User: An exposed loop arginine marks a mostly helical site on QueH, an epoxyqueuosine reductase from Bacillota. How does this nanobody meet it?

Target: MNKTNYQLLLDEIIDGIVKNNLCPSLLMHSCCAPCSSYCLSYLVKYFSITVLYYNPNISPEEEYYKRVAEQQRLIRELPVENKISFVEGKYEPLKFFKMAEGLEDMPEGGERCFKCYEMRQREAAEYASLHGFDYFTTTLSISPHKNAQVLNETGLRLGEEYGVRYLVSDFKKKGGYQKSIQYSREYCLYRQNYCGCIFSKRNQVFVLKRNGDYNG

Starting nanobody: EVQLLESGGGEVQPGGSLRLSCAASGFTDVFDSMSWYRQAPGKQREWVSVIIGTTFIVYAESVKGRFTISRDNAKNTLYLQMSSLRAEDTAVYYCAKPGTRLSSSGSRSHRYWGQGTLVTVKP

Predicted structure:
């Protein structure tokens, strides 16, 4: 019953930033280029954005680097006035596999995925803290398959742990998911048919709607 | 000048209740989070709860269901209603607010702390 409107909270944060004539630094964890397309277009007006690409869940290695290249291409081609910086996180698939021990057979969206989200958000929080960023956030909340409450609660807790502000979000709002699909068409972004995790790939037919992609 | 002032601490019996307050002043008023932390004798400071606005709240597992965080933005005051208090809740309680100055040229992250208020739950 009591649903937090994360977009309203984000609107209020942005309003305060604009009213005080600020441009805070934002570390944005990106799960994929299509997901980040709307998020970057929306937030670059208000924040000095650095994209962190840290996704140890992606296998095989060639798929990972294909997706990294797509992220970098989107950043180069997006017609925004403020420059967007990019940081490639360390590719750590063994860290993901170790986390997933005992959880391999869980359905997508279950405990394995929640721990995967936390792993990626933790890296973003740590990086943001170490490098003095004002905020960190993640593009994961744009997906209709991902629970915004879990992502925001995890992000806020990690923000307290690392001493850096978490930028609350629900990037599905304001038509964000649909706009990300439009950007994917406009920039011919690589269309993913699974999140990149081999355990999610086993259930590929069941998750044809992930990240706005379909079979191809 | 930035200031956080806690009040409301004291002695209480097990199972009792207390309400802590934290008055905040001097912040650039960007819509932002406020938090409670606590530090028991000989232990590291631990996070208790955080609130953004008046509606988005997260608690540490050890206090969930017993403590309630709230804030009054008009008074710029943070509250912690503590109930069902236990001996392990004995600590100095601190109010905290993110210290990253959003208008500053430095991107240093630091947190502002109050002086603390002592809560003692008698054995």
């Amino acid at each position: 019953m009591n649903k937090t409107n994360y977009q309203l909270l984000l609107d209020e944060i942005i309003d305060g930033i604009v009213k005080n004539n600020l441009c805070p630094s934002l570390l944005m964890h990106s799960c994929c280029a299509p997901c980040s397309s709307y998020c970057l277009s929306y937030l670059v007006k208000y924040f000095s954005i650095t994209v962190l690409y840290y996704n140890p869940n992606i296998s095989p290695e060639e798929e990972y680097y294909k997706r990294v290249a797509e992220q970098q291409r989107l950043i180069r081609e997006l017609p925004v006035e403020n420059k967007i910086s990019f940081v490639e996180g360390k590719y750590e698939p063994l860290k993901f596999f170790k986390m997933a021990e005992g959880l391999e057979d869980m359905p997508e969206g279950g405990e394995r995925c929640f721990k995967c989200y936390e792993m990626r958000q933790r890296e973003a929080a740590e990086y943001a803290s170490l490098h003095g960023f004002d905020y960190f956030t993640t593009t994961l909340s744009i997906s209709p398959h991902k629970n915004a409450q879990v992502l925001n609660e995890t992000g806020l807790r990690l923000g307290e742990e690392y001493g850096v502000r978490y930028l609350v979000s629900d990037f599905k709002k304001k038509g964000g998911y649909q706009k990300s699909i439009q950007y994917s068409r406009e920039y011919c972004l690589y269309r993913q048919n699974y999140c990149g995790c081999i355990f999610s790939k086993r259930n590929q037919v069941f998750v044809l709607k992930r990240n706005g992609d379909y079979n191809g | 000048e930035v200031q956080l002032l806690e009040s409301g601490g004291g002695e209480v019996q097990p199972g009792g209740s207390l309400r802590l307050s934290c008055a905040a002043s001097g912040f650039t008023d960007v819509f932002d989070s406020m938090s409670w932390y606590r530090q028991a004798p000989g232990k590291q400071r631990e996070w208790v709860s955080v609130i953004i606005g008046t509606t988005f709240i997260v608690y540490a597992e050890s206090v969930k269901g017993r403590f309630t965080i709230s804030r009054d933005n008009a008074k710029n005051t943070l509250y912690l209603q503590m109930s069902s208090l236990r001996a392990e809740d004995t600590a100095v309680y601190y109010c905290a607010k993110p210290g990253t100055r959003l208008s500053s040229s430095g991107s240093r992250s630091h947190r502002y702390w109050g002086q603390g208020t002592l809560v003692t739950v008698k054995p």

Reply: That arginine, R165, forms a salt bridge with binder D32, numbering sequentially along each chain. Binder S35 and Y37 hydrogen-bond to target E160, while CDR2 covers target L156. All structures and outcomes here are computed, with nothing measured in a lab.

User: What does F31->W + D32->R + S33->R + F56->M do?

Reply: In CDR1, F31 rests on target L9, E12 and I13, D32 pairs with R165, and S33 grazes E160; CDR2's F56 spans a target patch including Y6, L9 and L156. The mutant ranks far worse, with no reliable placement. Added positive charge near R165 may be responsible.

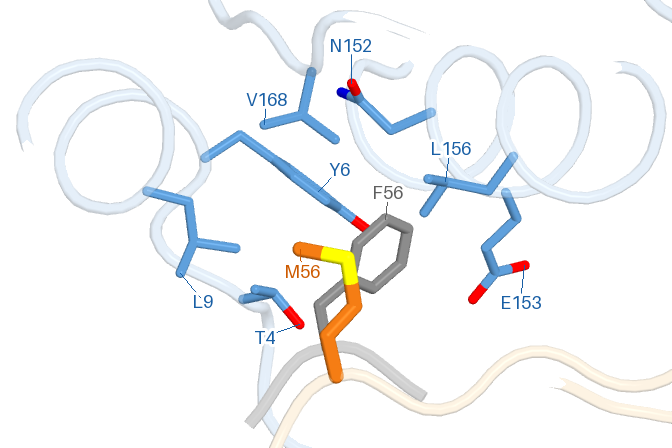
F56->M beside target Y6, L9 and L156, with the old side chain gray, the new orange and target residues blue. The close-ups each come from a single predicted structure, whose polar contacts are dashed; a bond that most other predictions lack is treated as absent in the text.

User: And I52->K + R111->K?

Reply: CDR2's I52 lies against target L156, and CDR3's R111 skims target E160. The modelled interaction gets much weaker, leaving the pose uncertain. Burying lysine against leucine is probably costly, though neither substitution is isolated.

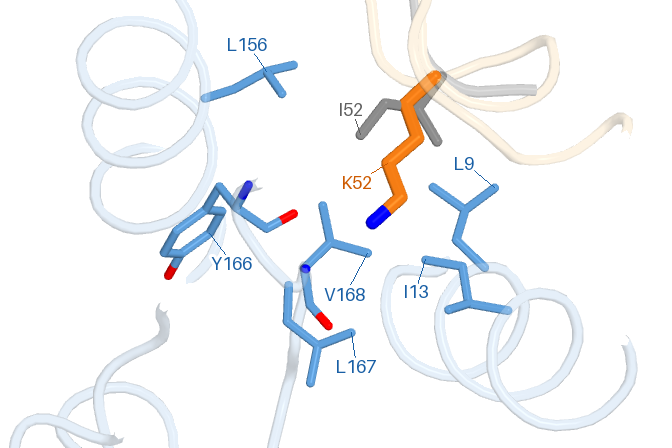
I52->K, overlaid on the earlier pose, near target L9, L156 and V168.

User: What about D32->S + S107->N?

Reply: D32 supplies the bridge to target R165; CDR3's S107 brushes target S25 and G132. This is predicted to be strongly deleterious, and no dependable pose emerges. Losing the charge pair is a plausible cause.

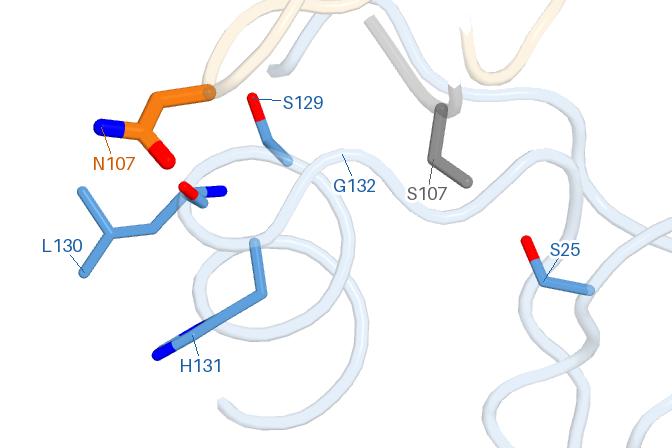
S107->N, overlaid on the earlier pose, near target S25 and G132.

User: How does F31->S + L102->T fare?

Reply: F31 covers target L9 and I13, while CDR3's L102 contacts target L22, P24 and D134. It ranks far worse and has no clear pose. Smaller polar side chains probably give up hydrophobic contact.

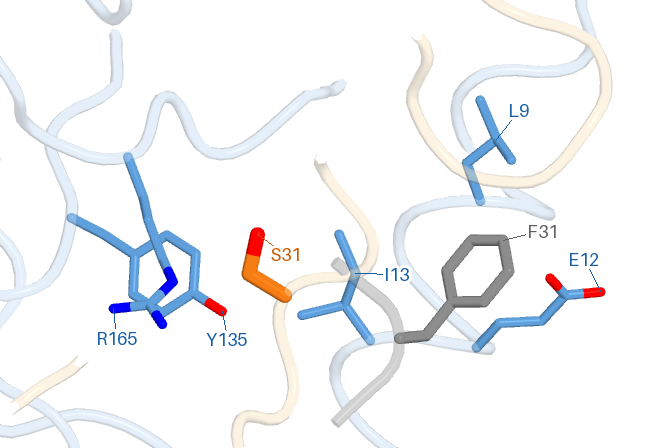
F31->S, overlaid on the earlier pose, near target L9, E12 and I13.

User: What happens with R111->H alone?

Reply: R111 only lightly touches the target around E160, yet the substitution is predicted to destabilize the complex greatly, leaving no trustworthy pose. Such faint contacts don't explain this, though arginine's reach and charge may matter.

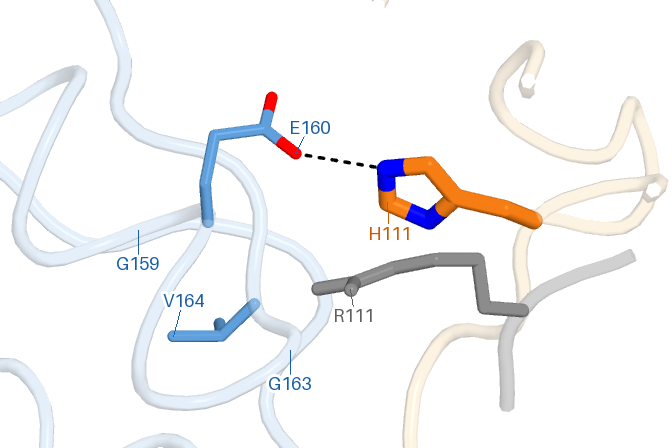
R111->H near target G159, E160, G163 and V164.

User: And V30->Y + S35->Y, in CDR1?

Reply: V30 grazes target N20 and L22, and S35 hydrogen-bonds to target E160. The mutant ranks far worse and cannot be placed reliably. Tyrosine may be too bulky for the serine's place.

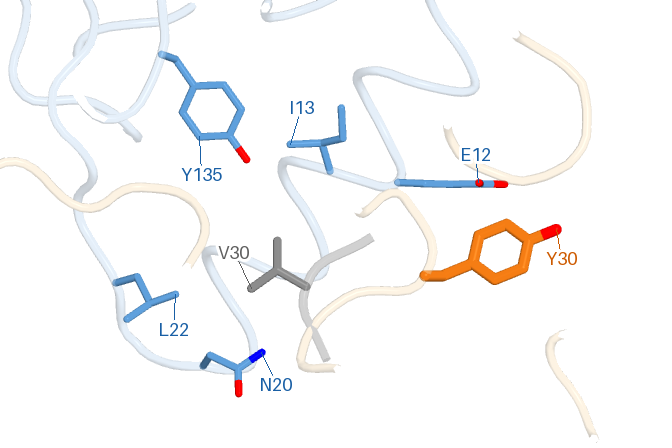
V30->Y, overlaid on the earlier pose, near target N20 and L22.

User: What of F56->M + V58->H + P98->E + T100->W?

Reply: F56 and V58 share target E153 and L156; in CDR3, P98 leans on target R165 and T100 brushes it. The modelled interaction weakens sharply. With four substitutions and no settled pose, the cause is unclear.

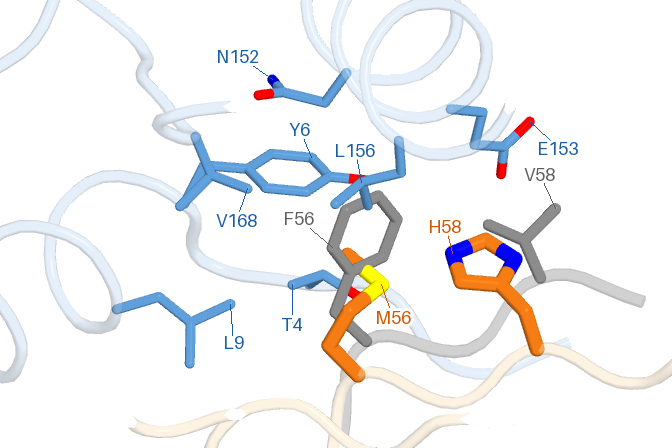
F56->M + V58->H near target Y6, E153 and L156.

User: How about I52->V + S107->T?

Reply: I52 sits on target L156, and S107 skims target S25 and G132. This ranks better and becomes the incumbent. V52 keeps the L156 contact, T107 has no steady partner, and binder L102 loses target P24. Valine may fit more comfortably, but the contacts don't explain the gain.

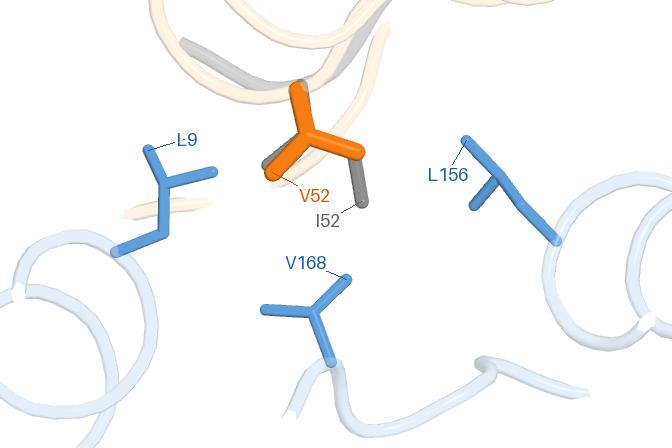
I52->V near target L9, L156 and V168.

User: From there, S33->H + F56->I?

Reply: S33 grazes target E160, and F56 covers its broad patch. The pair ranks worse. H33 reaches target R165 and the Y166 backbone, while I56 keeps only target T4, Y6 and L9. The pose shifts, perhaps to accommodate histidine at the expense of packing on L156.

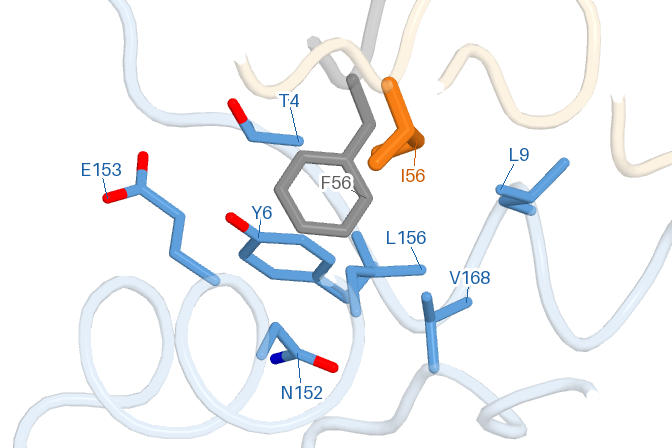
F56->I near target T4, Y6, L9 and L156.

User: What does T55->P + S109->T do?

Reply: CDR2's T55 lightly meets target T4 and L9, as CDR3's S109 does target D134 and R165. The pair is predicted to be highly deleterious, with no credible pose. Proline may distort the CDR2 turn.

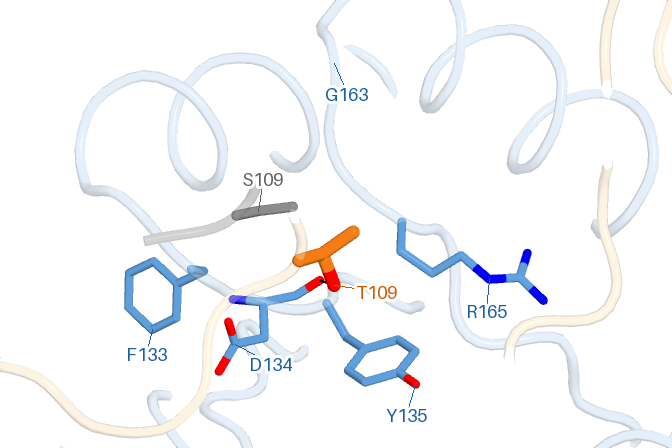
S109->T near target F133, D134 and R165.

User: And F56->V + S109->T?

Reply: F56 stretches from target Y6 to L156, and S109 skims target D134. This is predicted to be neutral, so the incumbent stays. V56 holds only target Y6 and L9, and T109 nothing steadily; binder V52 gains L9, perhaps compensating. The ring looks dispensable, and proline becomes the likelier culprit in the previous mutant.

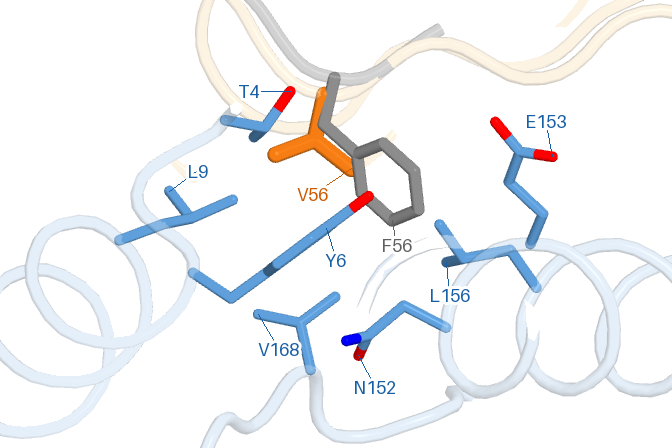
F56->V near target Y6, L9 and L156.

User: What about V58->P + L102->I + S103->T + R111->K?

Reply: V58 contacts target E153 and L156, L102 meets target L22, S103 grazes target D134, and R111 now bridges to target E160. The mutant ranks far worse, its placement unresolved. Proline could disrupt the strand at 58, although the others may contribute.

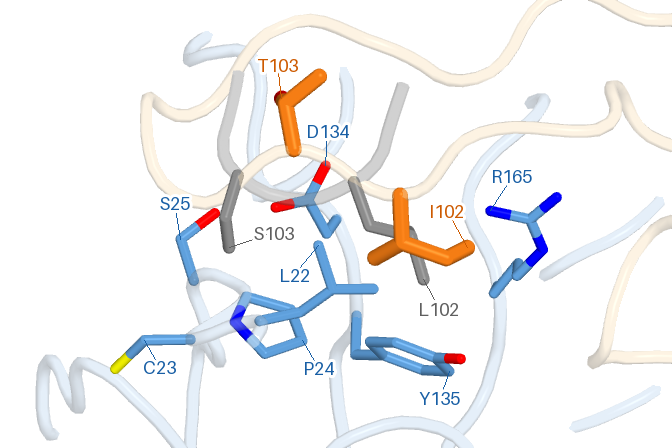
L102->I + S103->T near target L22, P24 and D134.

User: And P98->S by itself?

Reply: P98 rests against target R165. Serine is predicted to stabilize the complex and is carried forward. It keeps that contact, while binder D32, T100 and T107 gain hydrogen bonds to target Y135, R165 and D134, respectively, and binder G99 loses its backbone bond to R165. A freer CDR3 backbone probably lets the loop resettle.

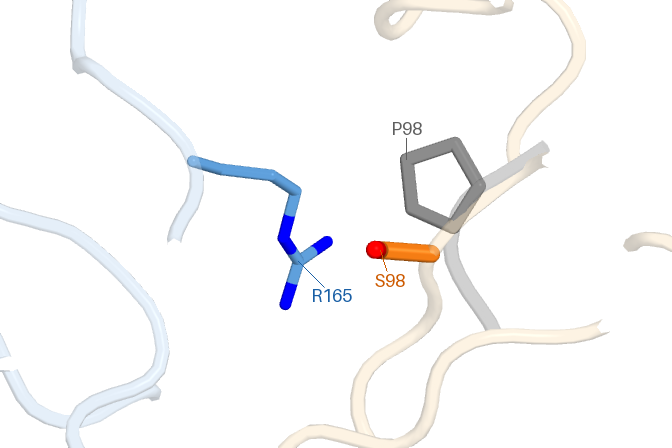
P98->S beside target R165.

User: How does S33->T + V52->I + G99->Y + L102->F compare?

Reply: S33 and G99 brush target R165, while V52 and L102 lie on target L156 and L22, respectively. The modelled interaction gets far weaker, without a convincing pose. Every substitution adds bulk, which suggests crowding.

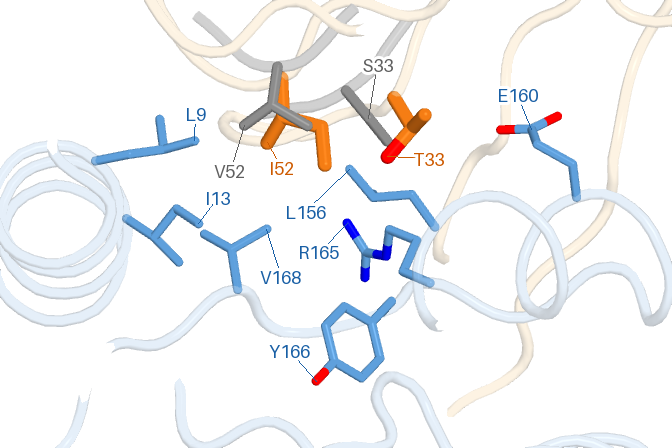
V52->I + S33->T near target L156, E160 and R165.

User: What of T54->S + F56->V + G99->S + S109->T?

Reply: CDR2's T54 has no steady partner, F56 covers its patch, G99 grazes target R165, and S109 has a backbone hydrogen bond with target D134. The mutant ranks better and takes over as incumbent. T109 adds hydrogen bonds to D134 and R165, V56 retains target Y6 and L9, and S54 and S99 touch little. Binder T28 and S98 gain bonds to target N20 and R165, though some contacts elsewhere go. The richer polar network may explain it, but no single substitution earns the credit.

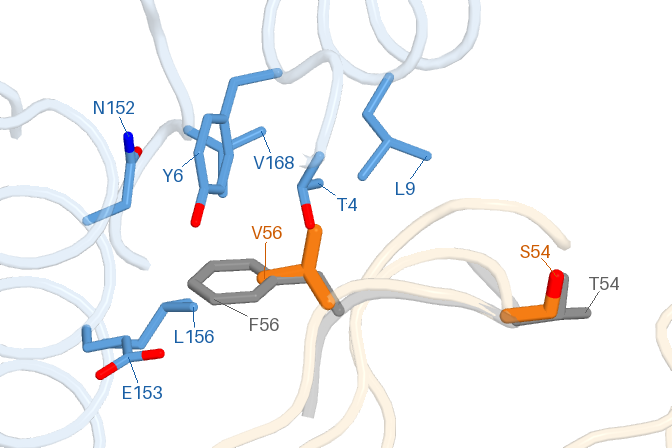
F56->V + T54->S near target Y6, L9 and L156.

User: And V50->L + R111->K?

Reply: CDR2's V50 lies against target E160, with which R111 forms a salt bridge. This is predicted to be deleterious. K111 keeps the bridge and L50 gains target L156, but binder V52 loses L156 and T28 loses target N20. Leucine may displace its neighbour, or the shorter lysine may tug CDR3.

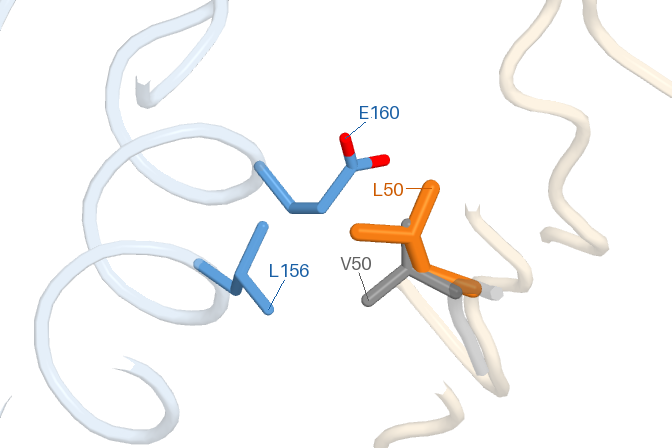
V50->L near target L156 and E160.

User: Which design comes out best overall?

Reply: The one carrying I52->V + T54->S + F56->V + P98->S + G99->S + S107->T + S109->T. It ranks far better than the start, with a confidently predicted interface.

Its sequence: EVQLLESGGGEVQPGGSLRLSCAASGFTDVFDSMSWYRQAPGKQREWVSVIVGSTVIVYAESVKGRFTISRDNAKNTLYLQMSSLRAEDTAVYYCAKSSTRLSSSGTRTHRYWGQGTLVTVKP

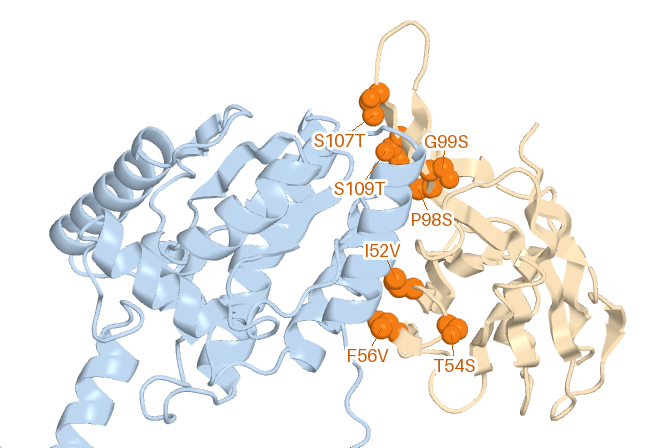
The final complex, with the target pale blue, the binder pale orange and substituted side chains as orange spheres.

User: So what does this target want from a binder?

Reply: The predictions favor polar networks around two charged target residues. R165 takes an acidic side chain at binder position 32 and small hydroxyl residues at 98, 100 and 109, the last also engaging target D134. E160 takes hydrogen bonds from binder S35 and Y37, packing from framework W47, and an arginine at 111.

They also favor compact hydrophobic side chains at binder 50, 52, 56 and 58, against the target helices bearing L9 and L156, with binder F31 and L102 retained. Histidine at 111 is the clearest thing to avoid. Combined substitutions also cast doubt on positive charge at 32 or 52, proline at 55 or 58, and extra bulk at 33, 35 or 50.